Engineer: A loop of the target, a plasmid maintenance system killer protein from Bacilli, presents an exposed aspartate with a glutamate right beside it. I have a nanobody designed against that face.

The target sequence is: MKIYSTTKLLKILRSKELMNKRFGSKRGTLIQRRITEFKAADTLEDIKHLPPQRLHKLTGNRANEFAVNVNENYRIVFYALDVNDEITVNKHKAVSVYIKEVVDYHEA

The starting nanobody is: QVQLQESGGGLVQAGGSLRLSCATSTHISNLKLVAWFRQAPGKEREFVAVLVTQLDITDYANSVKNRFTISRDNAKNTVYLQMNSLKPEDTAVYYCAAAYRIPHYANANNWKNWGQGTQVTVSS

Predicted structure:
Amino acid sequence: MKIYSTTKLLKILRSKELMNKRFGSKRGTLIQRRITEFKAADTLEDIKHLPPQRLHKLTGNRANEFAVNVNENYRIVFYALDVNDEITVNKHKAVSVYIKEVVDYHEA
Amino acid sequence: QVQLQESGGGLVQAGGSLRLSCATSTHISNLKLVAWFRQAPGKEREFVAVLVTQLDITDYANSVKNRFTISRDNAKNTVYLQMNSLKPEDTAVYYCAAAYRIPHYANANNWKNWGQGTQVTVSS
Repeated sequence: MKIYSTTKLLKILRSKELMNKRFGSKRGTLIQRRITEFKAADTLEDIKHLPPQRLHKLTGNRANEFAVNVNENYRIVFYALDVNDEITVNKHKAVSVYIKEVVDYHEA
Repeated sequence: QVQLQESGGGLVQAGGSLRLSCATSTHISNLKLVAWFRQAPGKEREFVAVLVTQLDITDYANSVKNRFTISRDNAKNTVYLQMNSLKPEDTAVYYCAAAYRIPHYANANNWKNWGQGTQVTVSS
């Protein structure tokens, strides 16, 4: 899949040095693994809802957003886009992602 | 093909403010991106700001972050660039650009739809 984001975050995600500086070496390696999995996938359907990825759709006012786990404490939050760059919640139609944030958040 | 018309350029003192407008020939929701670029004499066209219309996300070049704000008025089919704390280094022709697809938008070569430009001159 194609990966989009803000210029700052995209620069960080493309550099092991910046990734390690921003997130630390262990977390940076796990984030890079998720990015590699996104790049290798044809659609979001290829990303698993089971560990380690735990792909899931968010709820409430974030119902158009997905997340994958990096570890217990960190997630990649993103929009899924179809072939026309339209927002989709259908994993089979999702051929690209716009990464919104990489964050430490819990259920509260 | 969308037509873009910039306005609001002019001469302003350093530290001053200016608001640029980009009138679009179509509803902004028909576009995936609307952006501002600028070109100083002898330099390449550089990214300033972008609006990702469907996600309502904004992004900025580092050099203008916290001084410039991109916004829109859907009823007027217009995108704005509010420029505050202007510096002589901000002197350039400012271009509005639009896209029907989401490219890697910081690269000017990825854009096909441009306005004519408006001159902004910041005096010391």

How does it sit?

Analyst: Nothing here is measured; structures and outcomes alike are computed predictions. Numbering each chain sequentially, the nanobody's Arg101 and Lys32 pair with those acids, Asp85 and Glu86. Its Leu55 and Ile57 rest on the target's Tyr79 and Tyr98, while Asp59 and CDR3 meet the target's N-terminal stretch. Each variant is compared with the parent, the best design so far.

Engineer: How does asparagine in place of Gln54, in CDR2, rank against the parent?

Analyst: Above it in the predictions, so the edit is kept. Glutamine hydrogen-bonds to the target's Glu86, whereas asparagine bonds to the backbone of Asp85. The shorter amide may simply fit this loop better.

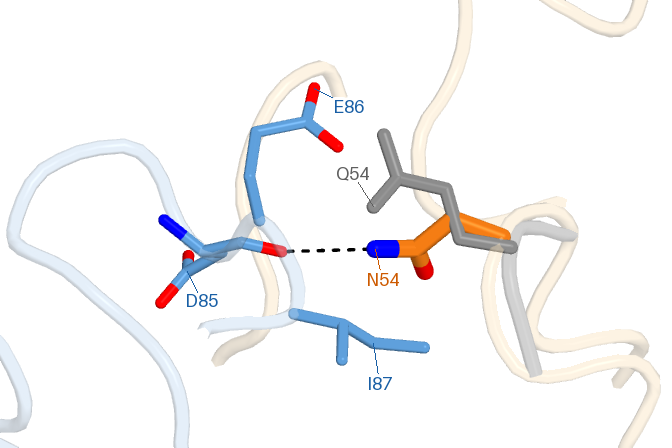
Asparagine in place of Gln54 near the target's Asp85, Glu86 and Ile87, with the old side chain gray, the new one orange and target residues blue. These views use one predicted model apiece and draw its polar contacts as dashes; the description keeps to bonds found in a majority of the models.

Engineer: Does glutamate in place of Asp59, also in CDR2, make a stronger or weaker binder?

Analyst: A weaker one, as modelled. Glutamate keeps aspartate's contacts with the target's Thr6 and Thr7, and both it and the nanobody's Asn62 gain hydrogen bonds to Lys8. But the nanobody's Phe47 leaves the target's Thr7, and its Ile102 and His104 lose contacts with Tyr4. The extra length probably shifts the fit.

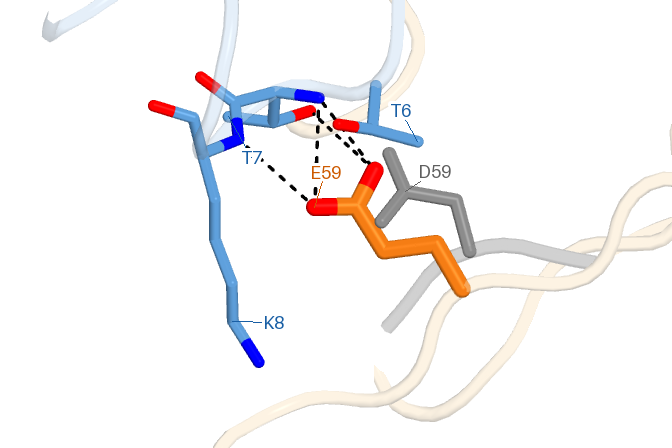
Glutamate in place of Asp59, with the target's Thr6, Thr7 and Lys8.

Engineer: Is binding worse or better with leucine in place of Tyr105, in CDR3?

Analyst: Predicted binding is far worse, with no reliable placement on the target. Tyrosine lies against the target's Thr7 and hydrogen-bonds to Tyr98 and the Ser5 backbone. Leucine has neither the ring nor the hydroxyl, and either could matter.

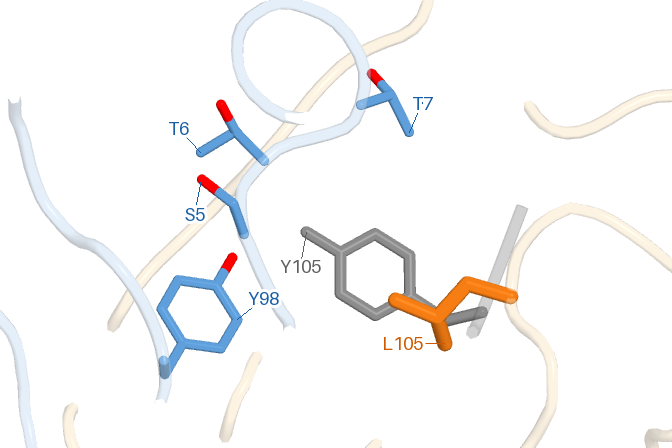
Leucine in place of Tyr105, overlaid on the parent's pose, with the target's Ser5, Thr6, Thr7 and Tyr98.

Engineer: Where does aspartate in place of Asn54 rank?

Analyst: Far below the parent, with no convincing computed complex. Aspartate cannot donate asparagine's hydrogen bond to the backbone of the target's Asp85, and its negative charge is probably unwelcome beside Asp85 and Glu86.

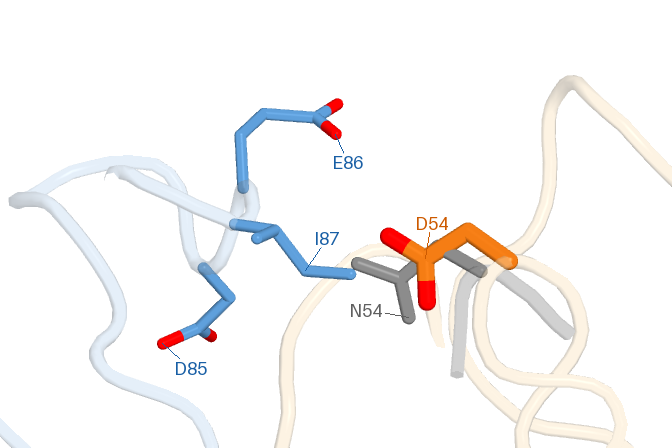
Aspartate in place of Asn54, overlaid on the parent's pose, with the target's Asp85, Glu86 and Ile87.

Engineer: Take asparagine in place of Asp56, serine in place of Ala99 and tyrosine in place of His104 together. Stronger or weaker?

Analyst: Stronger by prediction, and all three carry forward. Positions 56 in CDR2 and 99 in CDR3 make no lasting target contact before or after. In CDR3, the parent's His104 rests on the target's Tyr4, while tyrosine also reaches Ile3, Leu10 and Arg14 and hydrogen-bonds to the Ile3 backbone. That broader coverage may help, but no edit can be credited alone.

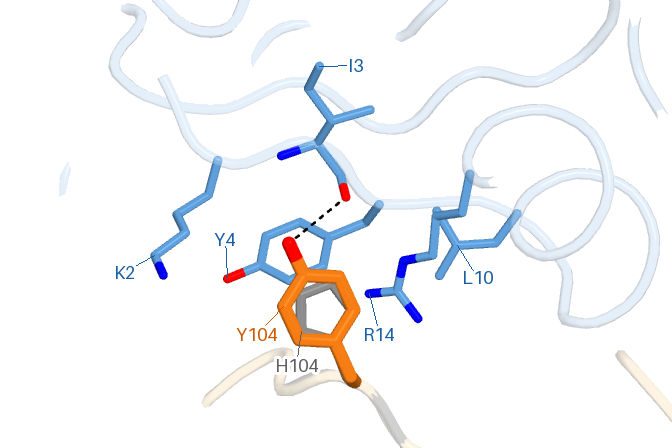
Tyrosine in place of His104, with the target's Lys2, Ile3, Tyr4, Leu10 and Arg14.

Engineer: Is binding worse or better with proline in place of Arg101, in CDR3?

Analyst: Far worse as modelled, and the pose becomes uncertain. Arginine forms a salt bridge with the target's Asp85 and a hydrogen bond to the Val83 backbone. Proline's side chain can do neither, and may also distort the loop.

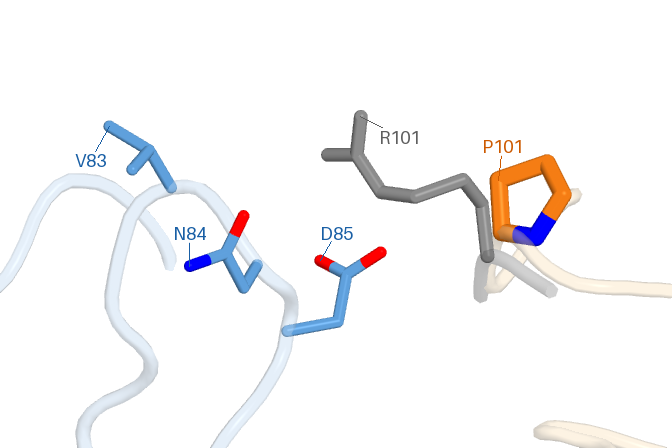
Proline in place of Arg101, with the target's Val83, Asn84 and Asp85.

Engineer: How does glycine in place of Asp59 rank?

Analyst: Far below the parent, without a dependable predicted pose. Aspartate sits against the target's Thr6 and hydrogen-bonds to both the side chain and backbone of Thr7, at the start of a helix. Glycine presumably leaves that site unfilled.

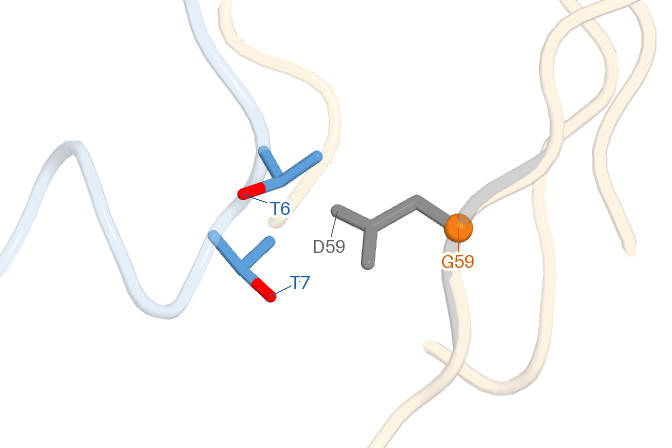
Glycine in place of Asp59, overlaid on the parent's pose, with the target's Thr6 and Thr7.

Engineer: What about leucine in place of Val52, phenylalanine in place of Tyr105 and serine in place of Ala106?

Analyst: That variant is expected to bind far more weakly, and its position is unresolved. Val52 in CDR2 only grazes the target's Tyr98, as Ala106 in CDR3 does Thr7. I suspect the missing hydroxyl at 105, given tyrosine's bonds to the target's Ser5 and Tyr98, but the other edits could contribute.

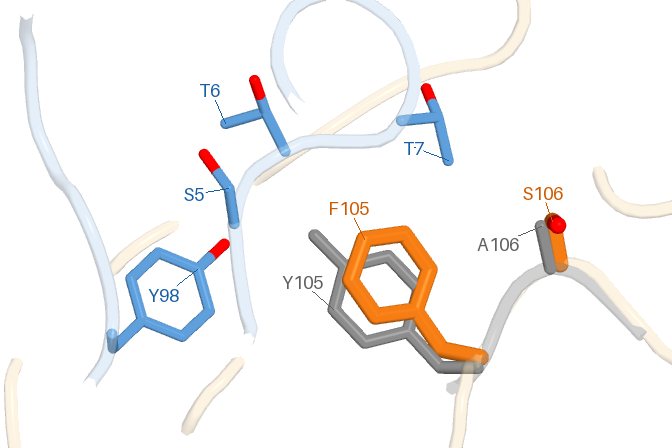
Phenylalanine in place of Tyr105 and serine in place of Ala106, overlaid on the parent's pose, with the target's Ser5, Thr6, Thr7 and Tyr98.

Engineer: Is binding worse or better with asparagine in place of Pro103, in CDR3?

Analyst: Better in the prediction, so this becomes the parent. Both residues only brush the target's Tyr4, so the contacts don't explain it. Removing proline might let the loop settle more easily.

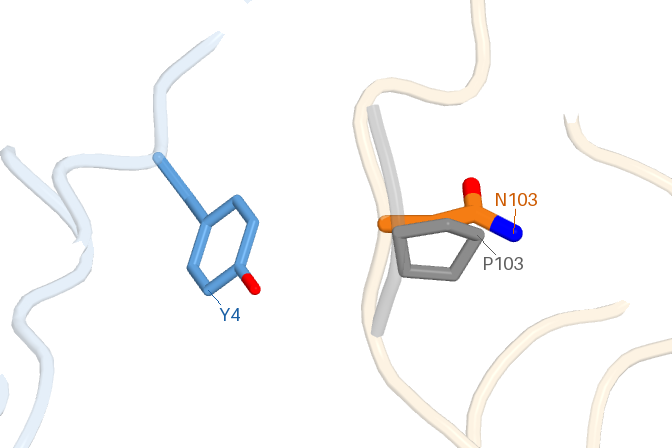
Asparagine in place of Pro103, with the target's Tyr4.

Engineer: And how does arginine in place of Asn103 rank?

Analyst: About level in predicted binding, so asparagine stays. Arginine likewise skims the target's Tyr4. Elsewhere, the nanobody's framework Lys65 comes near the target's similarly charged Lys8, with no evident net cost.

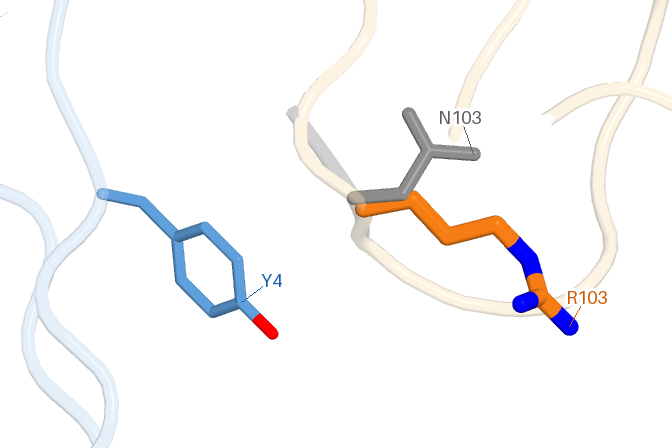
Arginine in place of Asn103, with the target's Tyr4.

Engineer: Is phenylalanine in place of Tyr104 stronger or weaker?

Analyst: Neither; it is predicted to bind about equally, and tyrosine remains. The ring still covers the target's Ile3, Tyr4 and Leu10. The hydrogen bond to the Ile3 backbone disappears, so it seems dispensable here.

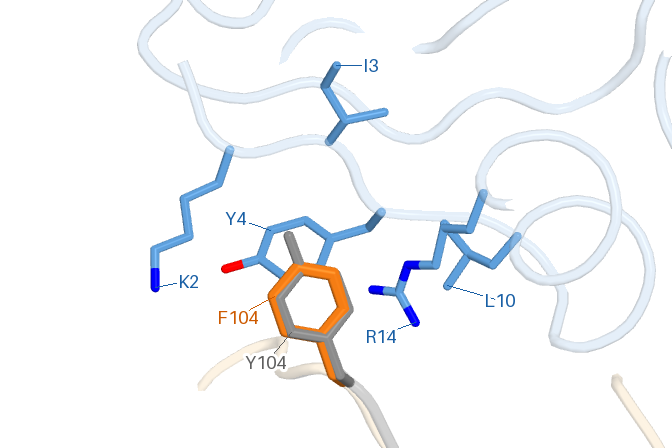
Phenylalanine in place of Tyr104, with the target's Lys2, Ile3, Tyr4, Leu10 and Arg14.

Engineer: Is binding worse or better with glutamine in place of Tyr104?

Analyst: Essentially unchanged as computed, so the parent stands. Glutamine gives up packing on the target's Ile3 and Leu10, but keeps the Tyr4 contact and the Ile3 backbone bond, and hydrogen-bonds to Arg14. Polar contacts can apparently substitute for a ring.

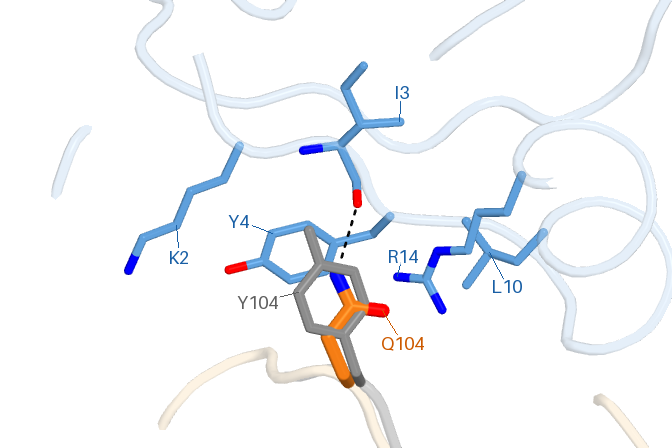
Glutamine in place of Tyr104, with the target's Lys2, Ile3, Tyr4, Leu10 and Arg14.

Engineer: Where does aspartate in place of Arg101 rank?

Analyst: Below the parent in the predictions. The bond to the target's Val83 backbone goes, and the salt bridge with Asp85 gives way to neighboring negative charges, which probably repel. Proline costs more here, so charge is unlikely to be the whole story.

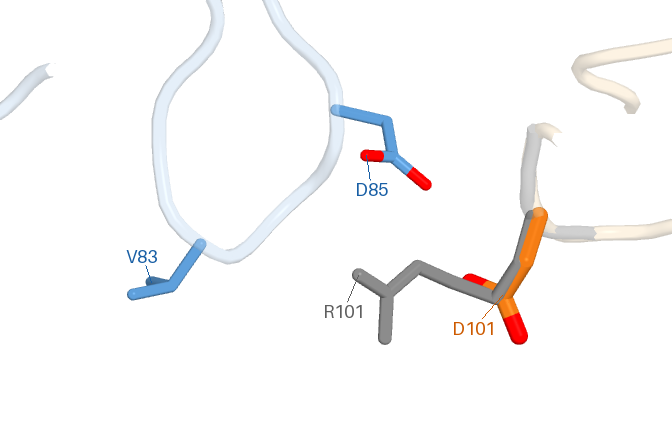
Aspartate in place of Arg101, with the target's Val83 and Asp85.

Engineer: Now valine in place of Lys32, glycine in place of Arg101 and threonine in place of Ile102. Stronger or weaker?

Analyst: Far weaker by prediction, with no trustworthy arrangement. Lys32 in CDR1 and Arg101 supply the salt bridges to the target's Glu86 and Asp85, and both charges are removed. Ile102 in CDR3 packs against the target's Tyr4 and Asp85, where threonine offers less nonpolar surface. The individual costs can't be separated.

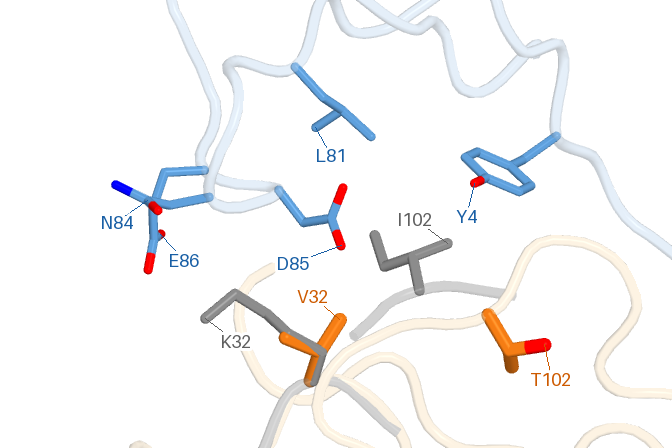
Threonine in place of Ile102 and valine in place of Lys32, overlaid on the parent's pose, with the target's Tyr4, Leu81, Asn84, Asp85 and Glu86.

Engineer: Is binding worse or better with phenylalanine in place of Asp59?

Analyst: Far worse as modelled, and no clear pose emerges. The bulky ring cannot make aspartate's hydrogen bonds to the target's Thr7. Together with glycine and glutamate, this suggests that both polarity and size matter.

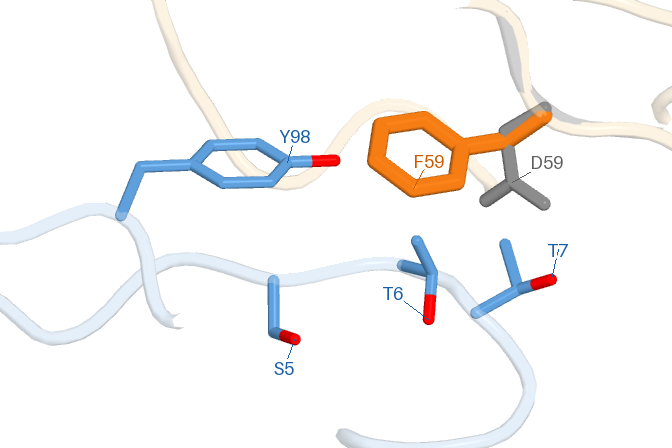
Phenylalanine in place of Asp59, overlaid on the parent's pose, with the target's Ser5, Thr6, Thr7 and Tyr98.

Engineer: How do threonine in place of Val52, proline in place of Asp59 and phenylalanine in place of Tyr105 rank together?

Analyst: Far below the parent, with no credible predicted complex. Val52 hardly meets the target, but the other edits remove groups that hydrogen-bond to the target's Thr7, Ser5 and Tyr98. Either loss might suffice, and phenylalanine at 105 never appears alone.

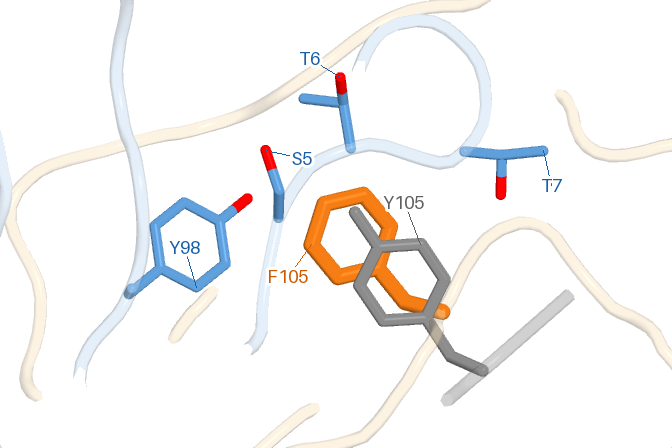
Phenylalanine in place of Tyr105, with the target's Ser5, Thr6, Thr7 and Tyr98.

Engineer: Which design comes out best overall?

Analyst: The one carrying Asn54, Asn56, Ser99, Asn103 and Tyr104. It is predicted to bind far better than the start, with a confidently modelled interface.

Its sequence is: QVQLQESGGGLVQAGGSLRLSCATSTHISNLKLVAWFRQAPGKEREFVAVLVTNLNITDYANSVKNRFTISRDNAKNTVYLQMNSLKPEDTAVYYCAASYRINYYANANNWKNWGQGTQVTVSS

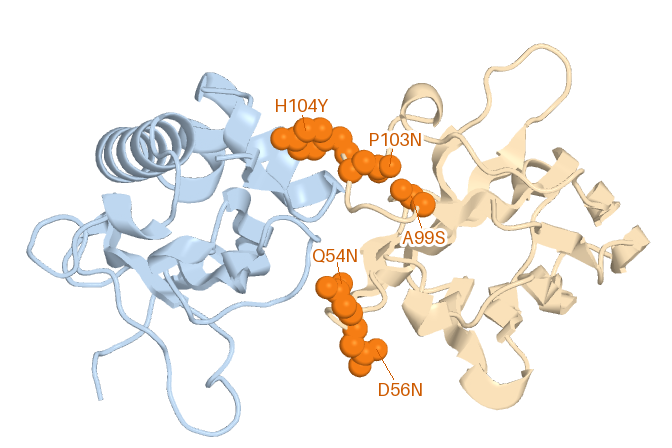
The whole final complex, with the target pale blue, the nanobody pale orange and side chains that differ from the start as orange spheres.

Engineer: So what does this target want from a binder?

Analyst: At its acidic loop, the predictions favor arginine at nanobody position 101 and a short neutral amide at 54, with Lys32 and Ile102 alongside, though those two are never edited alone. Around the target's Thr7 and Tyr98, they favor aspartate at 59 and tyrosine at 105. The nanobody's Leu55 and Ile57 supply hydrophobic packing on the target's tyrosines, but go untested.

There is more freedom at 104, where tyrosine, phenylalanine and glutamine fare alike, and at 103, where asparagine or arginine is preferred to proline. The predictions argue against acids at 54 or 101, proline at 101, leucine at 105, and a longer, bulkier or absent side chain at 59.